User: The target is a bacterial DUF559 domain-containing protein.

Target sequence: MIDPRILTFARELRREQTDAEELLWKLLRDRRFGGVKFRRQHPVDSYILDFYAHKHRIAIELDGGQHNSDPERRRDDKRSAHLRNQGIHVLRFWNHDVFQQTDAVLTTIWNTLEEAGAFEGAE

Starting binder: QNEFEISLMFPLKDGRTVNFKQKIKKSDFKDEKSLAKLFAKAVEKAYKELSGKMSEEDFEEFIEILIRILILRYKEYRKKQQ

The predicted pose of the binder on its target:
């Protein structure tokens, strides 16, 4: 008798594409994270935000990290400034941090939401 | 760096949070058979530590998260060995 969890594990291991975006989405979806509603692939002007908490105007973006250089960081800063002019605060994480530093990523998101007032009504 | 650790703060639907830690040896990432043994051990540990602290729905979601973390860590480790 095969444990269904072992079958799921084998299936996921064989998948050619298992990515950090899916992992983070499973942690955030359905108000799982602090009761906060995140939307996935949310459009703003010409940008598409990986995740977006509309009520608190917080976006999360994941980066592949293969081209982590000063020019790419500068381009990300320009994107952040533009989104900030729209009233949106942007958090950026490397894809590998999502699965290698999961607690740190979640803690950063939590602290940012707390600073935005997401949890004041629950005290 | 012969060992690393997964540390996961997992949010429950009722607003609580549970923490889970799993030590991983480089030998656990040697091949897929070793990874499968690590996964089985981690599931047993999670069941013992967490099954009484969350719904079955939350536990199954936790296991799916654990699967993805282990596989992503494994694949990244194997990629660096090339």
């Amino acid at each position: 008798m095969i444990d269904p969890r072992i079958l799921t594990f084998a299936r996921e291991l064989r998948r050619e594409q298992t990515d950090a975006e899916e992992l983070l989405w499973k942690l955030l979806r359905d108000r799982r994270f602090g009761g906060v509603k995140f939307r996935r692939q949310h459009p703003v002007d010409s940008y598409i935000l990986d995740f977006y908490a509309h009520k608190h105007r917080i976006a999360i973006e994941l980066d592949g990290g293969q081209h982590n250089s000063d020019p790419e960081r500068r381009r990300d800063d320009k994107r952040s400034a533009h989104l900030r002019n729209q009233g949106i605060h942007v958090l950026r994480f490397w894809n590998h941090d999502v699965f290698q530093q999961t607690d740190a990523v979640l803690t950063t998101i939590w602290n940012t939401l707390e600073e935005a007032g997401a949890f004041e009504g629950a005290e | 760096q012969n060992e690393f650790e997964i540390s996961l703060m997992f949010p429950l639907k009722d607003g609580r949070t549970v923490n889970f830690k799993q030590k991983i040896k480089k030998s656990d990432f040697k091949d897929e058979k070793s990874l499968a043994k690590l996964f089985a051990k981690a599931v047993e540990k999670a069941y013992k530590e967490l099954s009484g602290k969350m719904s079955e729905e939350d536990f199954e979601e936790f296991i799916e998260i654990l699967i993805r973390i282990l596989i992503l860590r494994y694949k990244e480790y194997r990629k660096k060995q090339q």

Advisor: Every structure and change in binding described here is a prediction, with nothing measured.

User: The first step is E64T, in the binder's third helix. How does it fare?

Advisor: It ranks lower than the starting design, which remains the template for further mutations. E64 lies against the target's K26 and forms a salt bridge with it. Threonine is shorter and uncharged, so losing that pairing is a likely cause, though the variant's position on the target is too uncertain to show new contacts.

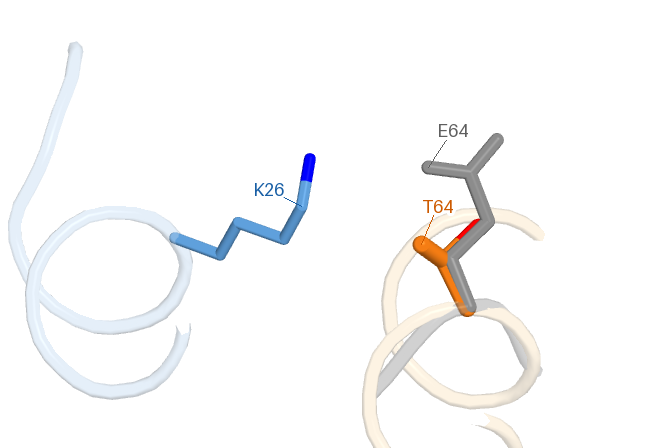
E64T beside the target's K26, with the old side chain gray, the new one orange and target residues blue. Dashes in these pictures mark polar contacts in a single prediction; the discussion ignores those that don't recur across predictions.

User: What about S7A, in the first strand?

Advisor: This also ranks lower and is set aside. The binder's S7 makes a hydrogen bond to the target's D103, and alanine lacks the hydroxyl to do so. No reliable complex emerges, but such a small change suggests that this bond helps position the strand.

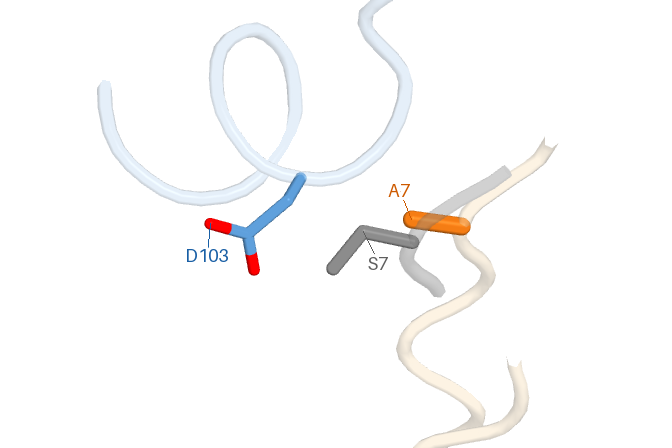
S7A with the target's D103.

User: And E64I?

Advisor: The template stays, as isoleucine ranks lower and leaves the binding mode unresolved. It could in principle lie along the hydrocarbon stem of the target's K26, but cannot pair with its charge. Threonine and isoleucine are both also branched near the backbone, which helices tolerate poorly, so charge and shape may each contribute.

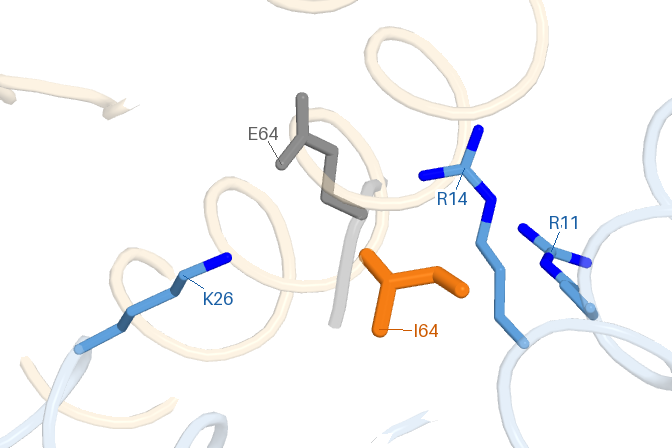
E64I with the target's R11, R14 and K26.

User: What happens with D58A, L72G and Y74I together in the third helix?

Advisor: The combination ranks lower and is dropped. In the template, D58 forms a salt bridge with the target's R32, L72 rests against its T18, D19 and F99, and Y74 meets its L13. The mutations remove a charge and shrink the other side chains, and glycine can loosen a helix. The variant has no dependable placement, and the blame cannot be divided.

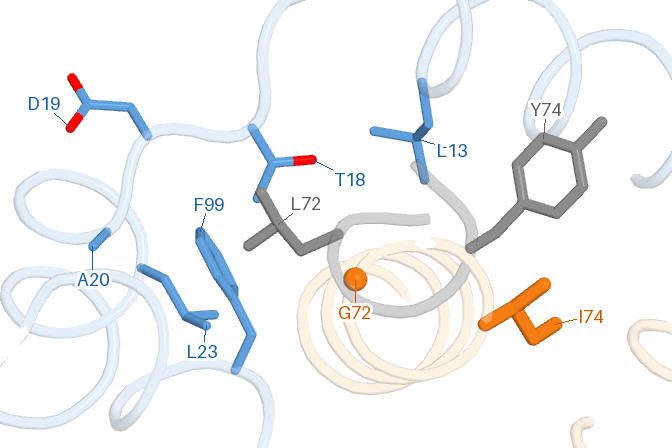
L72G and Y74I with the target's L13, T18, D19, L23 and F99.

User: How does R68A do, in the same helix?

Advisor: It ranks lower, so arginine stays. The binder's R68 has mixed surroundings: it pairs with the target's E12 and leans on K26, but sits near the positive charges of both R15 and K26. Alanine removes that repulsion along with nearly the whole side chain. The model cannot place this variant with confidence, but the lost contact plausibly outweighs the relief.

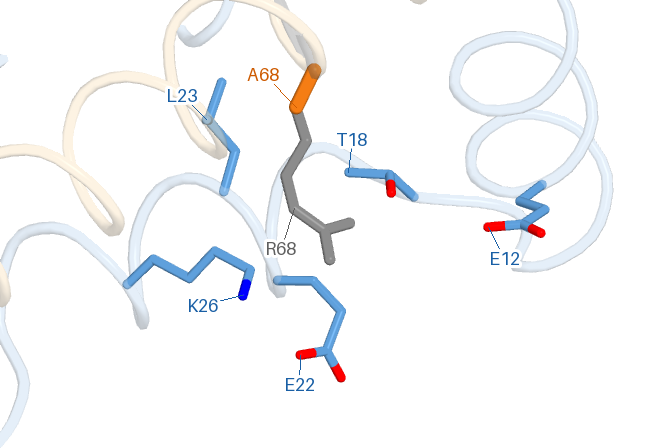
R68A with the target's E12, T18, E22, L23 and K26.

User: What does I65V do nearby?

Advisor: It ranks higher and becomes the template. I65 touches the target's L23, K26 and L27, while valine, a methyl group smaller, keeps the leucines and lets go of K26. Elsewhere, the binder's K13 no longer sits close to the like charge of the target's R32. An easier fit on the hydrophobic patch or reduced repulsion could explain the gain.

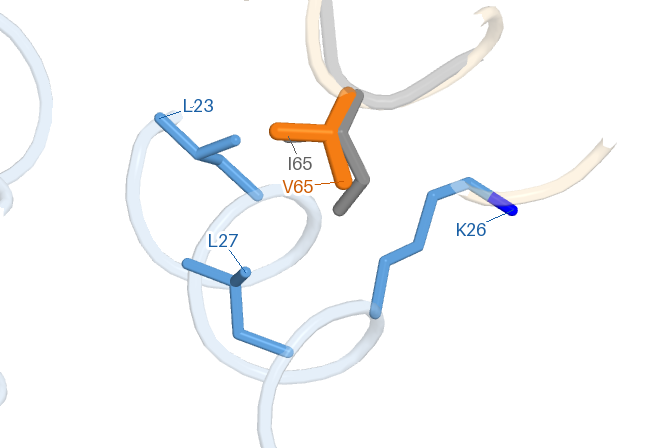
I65V with the target's L23, K26 and L27.

User: Next come F4E in a loop, T17F in the second strand and A40N in the second helix.

Advisor: Together they rank far higher, and all are carried forward. T17 has no consistent contact with the target, whereas F17 settles against its F33 and W110, an aromatic surface well suited to another ring. Position 4 has no lasting contact in either form, and position 40 only grazes the target's I6.

The binder's P11 also gains the target's L27, and its R73 bonds to the backbone of F99. Meanwhile its F59 leaves the target's R5, and its K75 loses a bond to the backbone of L13. F17 is the most visible explanation, but it is never tested alone.

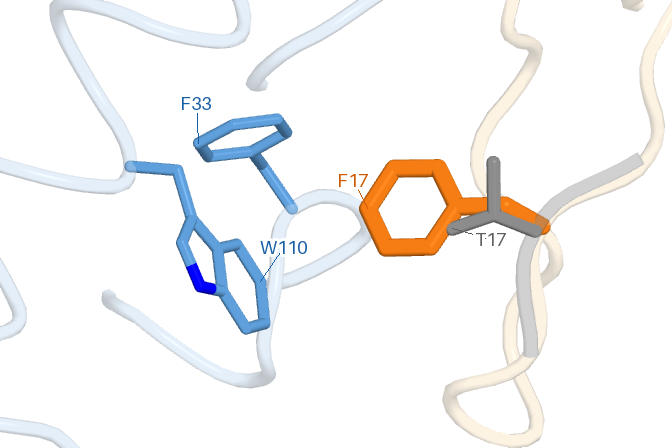
T17F with the target's F33 and W110.

User: What about I69K, in the third helix?

Advisor: That ranks far lower and is discarded. I69 rests on the target's L23. Lysine keeps this contact and adds hydrogen bonds to the target's T102 and the backbone of F99. However, the binder's L72 loses the target's D19 and L23, and its R73 loses the bond to F99. Despite some contacts gained elsewhere, placing a charge beside this hydrophobic patch probably costs more than the new bonds repay.

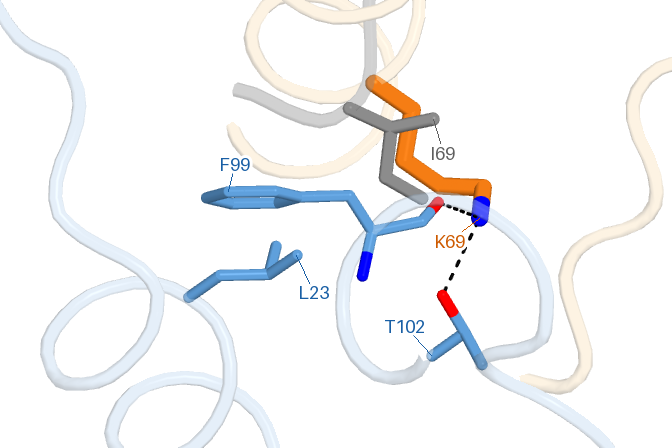
I69K with the target's L23, F99 and T102.

User: How do L72E, R73Q and K75Q fare, further along that helix?

Advisor: They rank far lower as a set, and none is kept. The template's L72 covers the target's T18, D19, L23 and F99. Its R73 bonds to the backbone of F99 and Q100, and its K75 to that of R15. Glutamate would bring a negative charge near D19, and the shorter glutamines may miss those backbone groups. These are possibilities only, since the mutations come together and the complex is poorly defined.

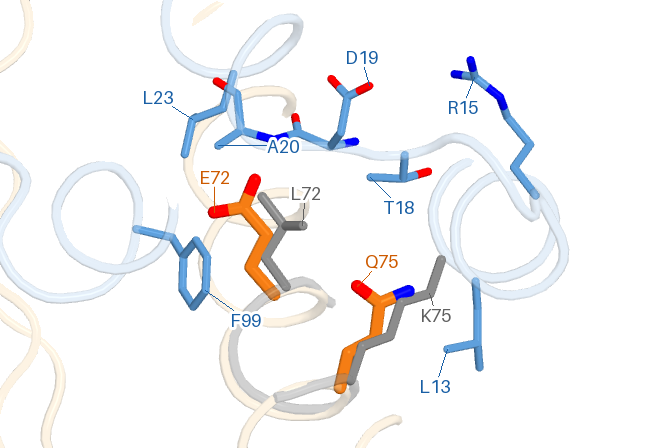
L72E and K75Q, with the variant laid onto the template's pose, near the target's L13, R15, T18, D19, L23 and F99.

User: And R68M?

Advisor: Methionine ranks higher, giving a new template. It gives up arginine's salt bridge to the target's E12, but escapes the repulsion from R15 and K26 and lies across T18, E22, L23 and K26. The binder's V65 now reaches K26 too. Taken with the alanine result, this suggests that the site needs a long side chain to fill it, and prefers one without the positive charge.

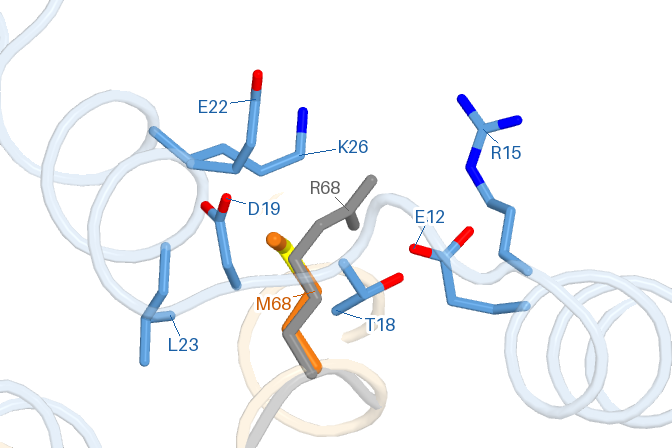
R68M with the target's E12, R15, T18, E22, L23 and K26.

User: What comes of F10R in the first strand, K13H in the following loop and L35D in the second helix?

Advisor: This variant ranks far lower and is left behind. The binder's F10 sits on the target's L27 and R32, and its L35 on F9. Its K13 touches R32 and bonds to the backbone of D30. Arginine at 10 would face a like charge, aspartate at 35 would meet a nonpolar ring, and histidine at 13 has less reach. With no trustworthy arrangement to inspect, no single cause can be picked out.

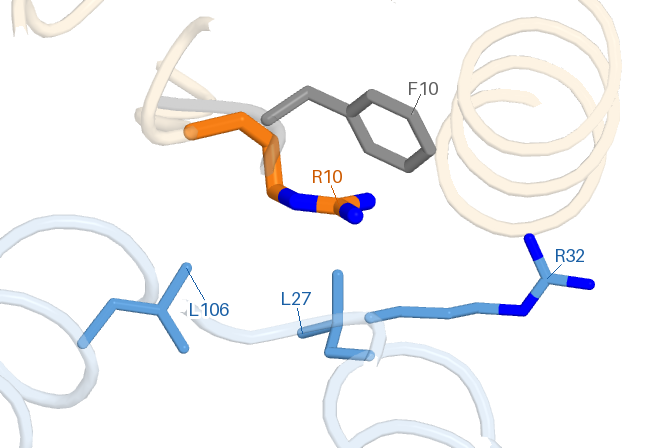
F10R with the target's L27, R32 and L106.

User: What about L8M in the first strand, with E61K and R73W in the third helix?

Advisor: The template holds, because these rank lower. M8 touches the target's T102 just as leucine does. E61 forms salt bridges with the target's K26 and R29, while K61 loses them and only brushes R32. W73 still lies against the target's F99 and Q100 but drops the bond to Q100's backbone. The binder's E64 and V65 also lose their snug contact with K26. A lysine facing a positive patch is a reasonable suspect, though it is not isolated.

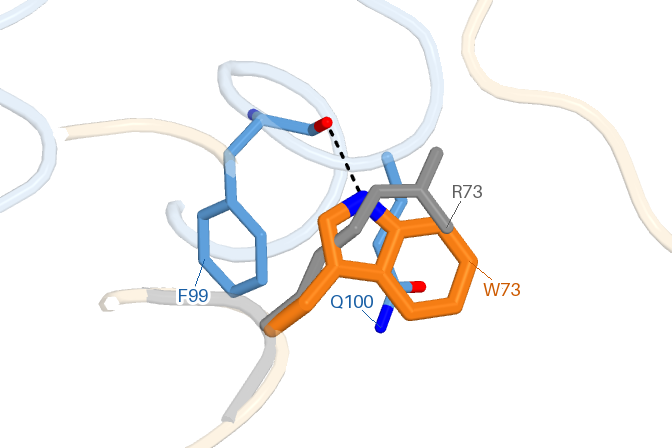
R73W with the target's F99 and Q100.

User: How does E76D do, toward the end of the third helix?

Advisor: It ranks about the same and is not adopted. The shorter acid keeps glutamate's contact with the target's F99 and adds a hydrogen bond to Q100. Elsewhere, the binder's M9 slips off the target's L106 and its R73 lies less closely on Q100, so gains and losses may cancel.

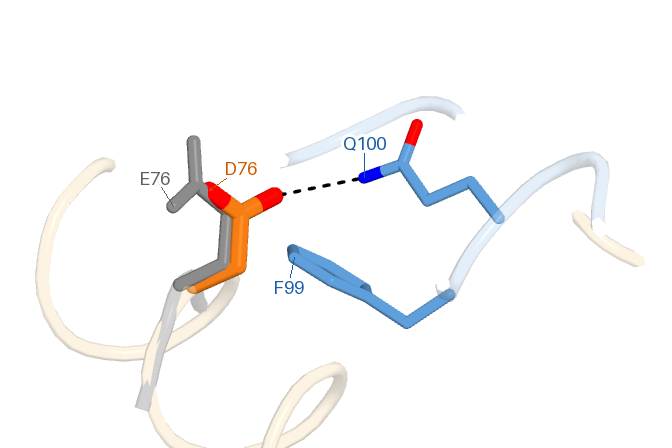
E76D with the target's F99 and Q100.

User: And M9T in the first strand, A36W in the second helix and R73T in the third?

Advisor: That set ranks lower, leaving the template unchanged. T9 keeps the backbone bond to the target's D103 and adds a side-chain bond, but loses methionine's contact with L106. W36 presses on the target's I6 and F9, which alanine scarcely reaches, while the binder's F39 loses I6. T73 gives up arginine's bonds to the target's F99 and Q100, and the binder's K13 loses its bond to D30. The added contacts apparently fail to cover the losses, whose separate costs are unknown.

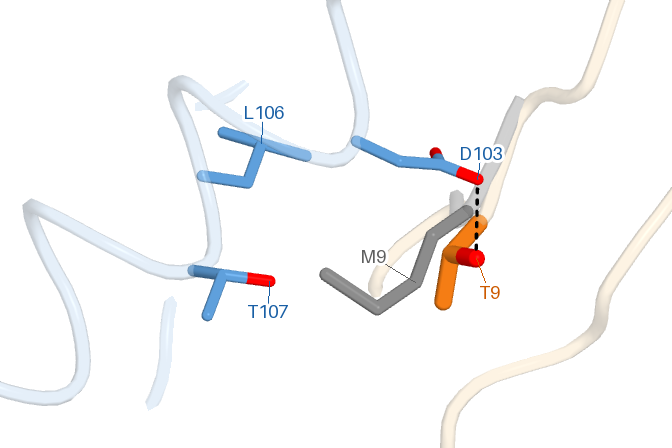
M9T with the target's D103, L106 and T107.

User: What does E61L do?

Advisor: It ranks roughly level with the template, so glutamate stays. Leucine forfeits the salt bridges to the target's K26 and R29 but lies against K26 and R32. The binder's F10 and K13 lose R32, and K13 also loses its bond to D30. The contacts do not readily explain the tie, but those salt bridges appear replaceable.

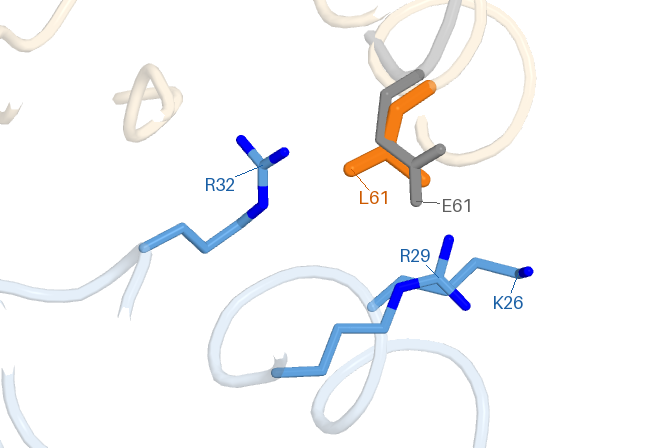
E61L with the target's K26, R29 and R32.

User: What about V65Q, M68D and R73T together?

Advisor: They rank far lower and are not retained. The binder's V65 and M68 cover the target's L23 and its neighbors, while R73 holds the backbone of F99 and Q100. The mutations put polar groups on a largely hydrophobic patch, bring an acid near the target's E22 and shorten position 73. Any of these could contribute, as the prediction offers no clear complex.

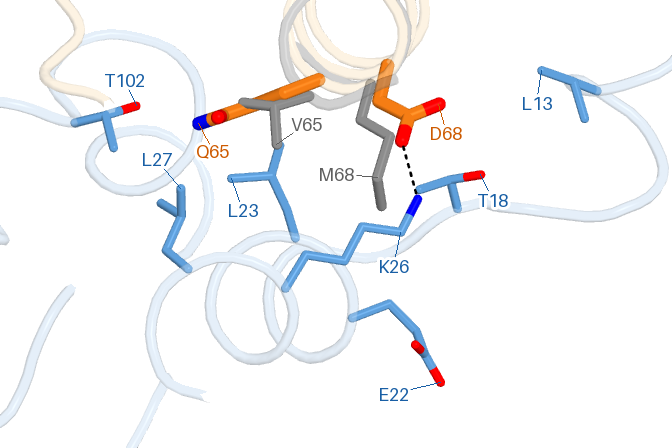
M68D and V65Q with the target's T18, E22, L23, K26 and L27.

User: And K13L, in the binder's loop?

Advisor: The ranking is essentially unchanged, and lysine is kept. Leucine preserves the contact with the target's R32 but loses the hydrogen bond to the backbone of D30, which suggests that this bond adds little.

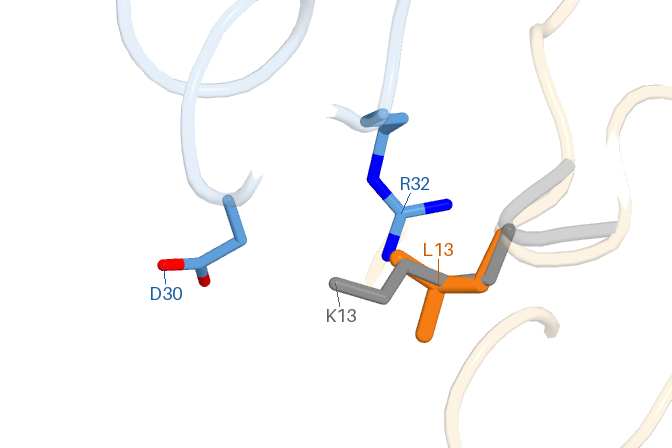
K13L with the target's D30 and R32.

User: Which design comes out best overall?

Advisor: The one carrying F4E, T17F, A40N, I65V and R68M. It ranks far higher than the start, and its interface is predicted with confidence.

Final binder: QNEEEISLMFPLKDGRFVNFKQKIKKSDFKDEKSLAKLFNKAVEKAYKELSGKMSEEDFEEFIEVLIMILILRYKEYRKKQQ

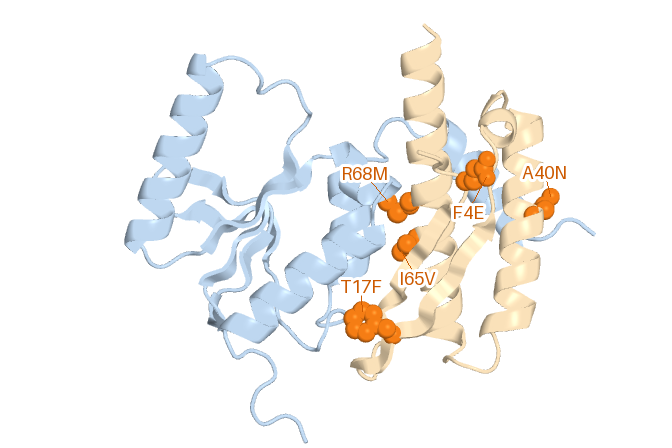
The final complex, with the target pale blue, the binder pale orange and the side chains that differ from the start as orange spheres.

User: So what does this target want from a binder?

Advisor: The predictions favor a helix with nonpolar side chains over the target's L23 and L27: a compact valine at binder position 65, a long, neutral methionine at 68 and isoleucine at 69. They also favor keeping E64 opposite the target's K26 and S7 bonded to its D103.

Less certain, because they change only in groups, are the binder's F17 against the target's F33 and W110, its F10 on L27, its L35 on F9, and its L72 and R73 around F99. Binder positions 13, 61 and 76 each tolerate the single substitution tried.

The modelled results argue against lysine at 69, alanine at 7 or 68, and threonine or isoleucine at 64. More tentatively, they discourage positive charges facing the target's K26, R29 and R32, and trading hydrophobic contact for extra hydrogen bonds.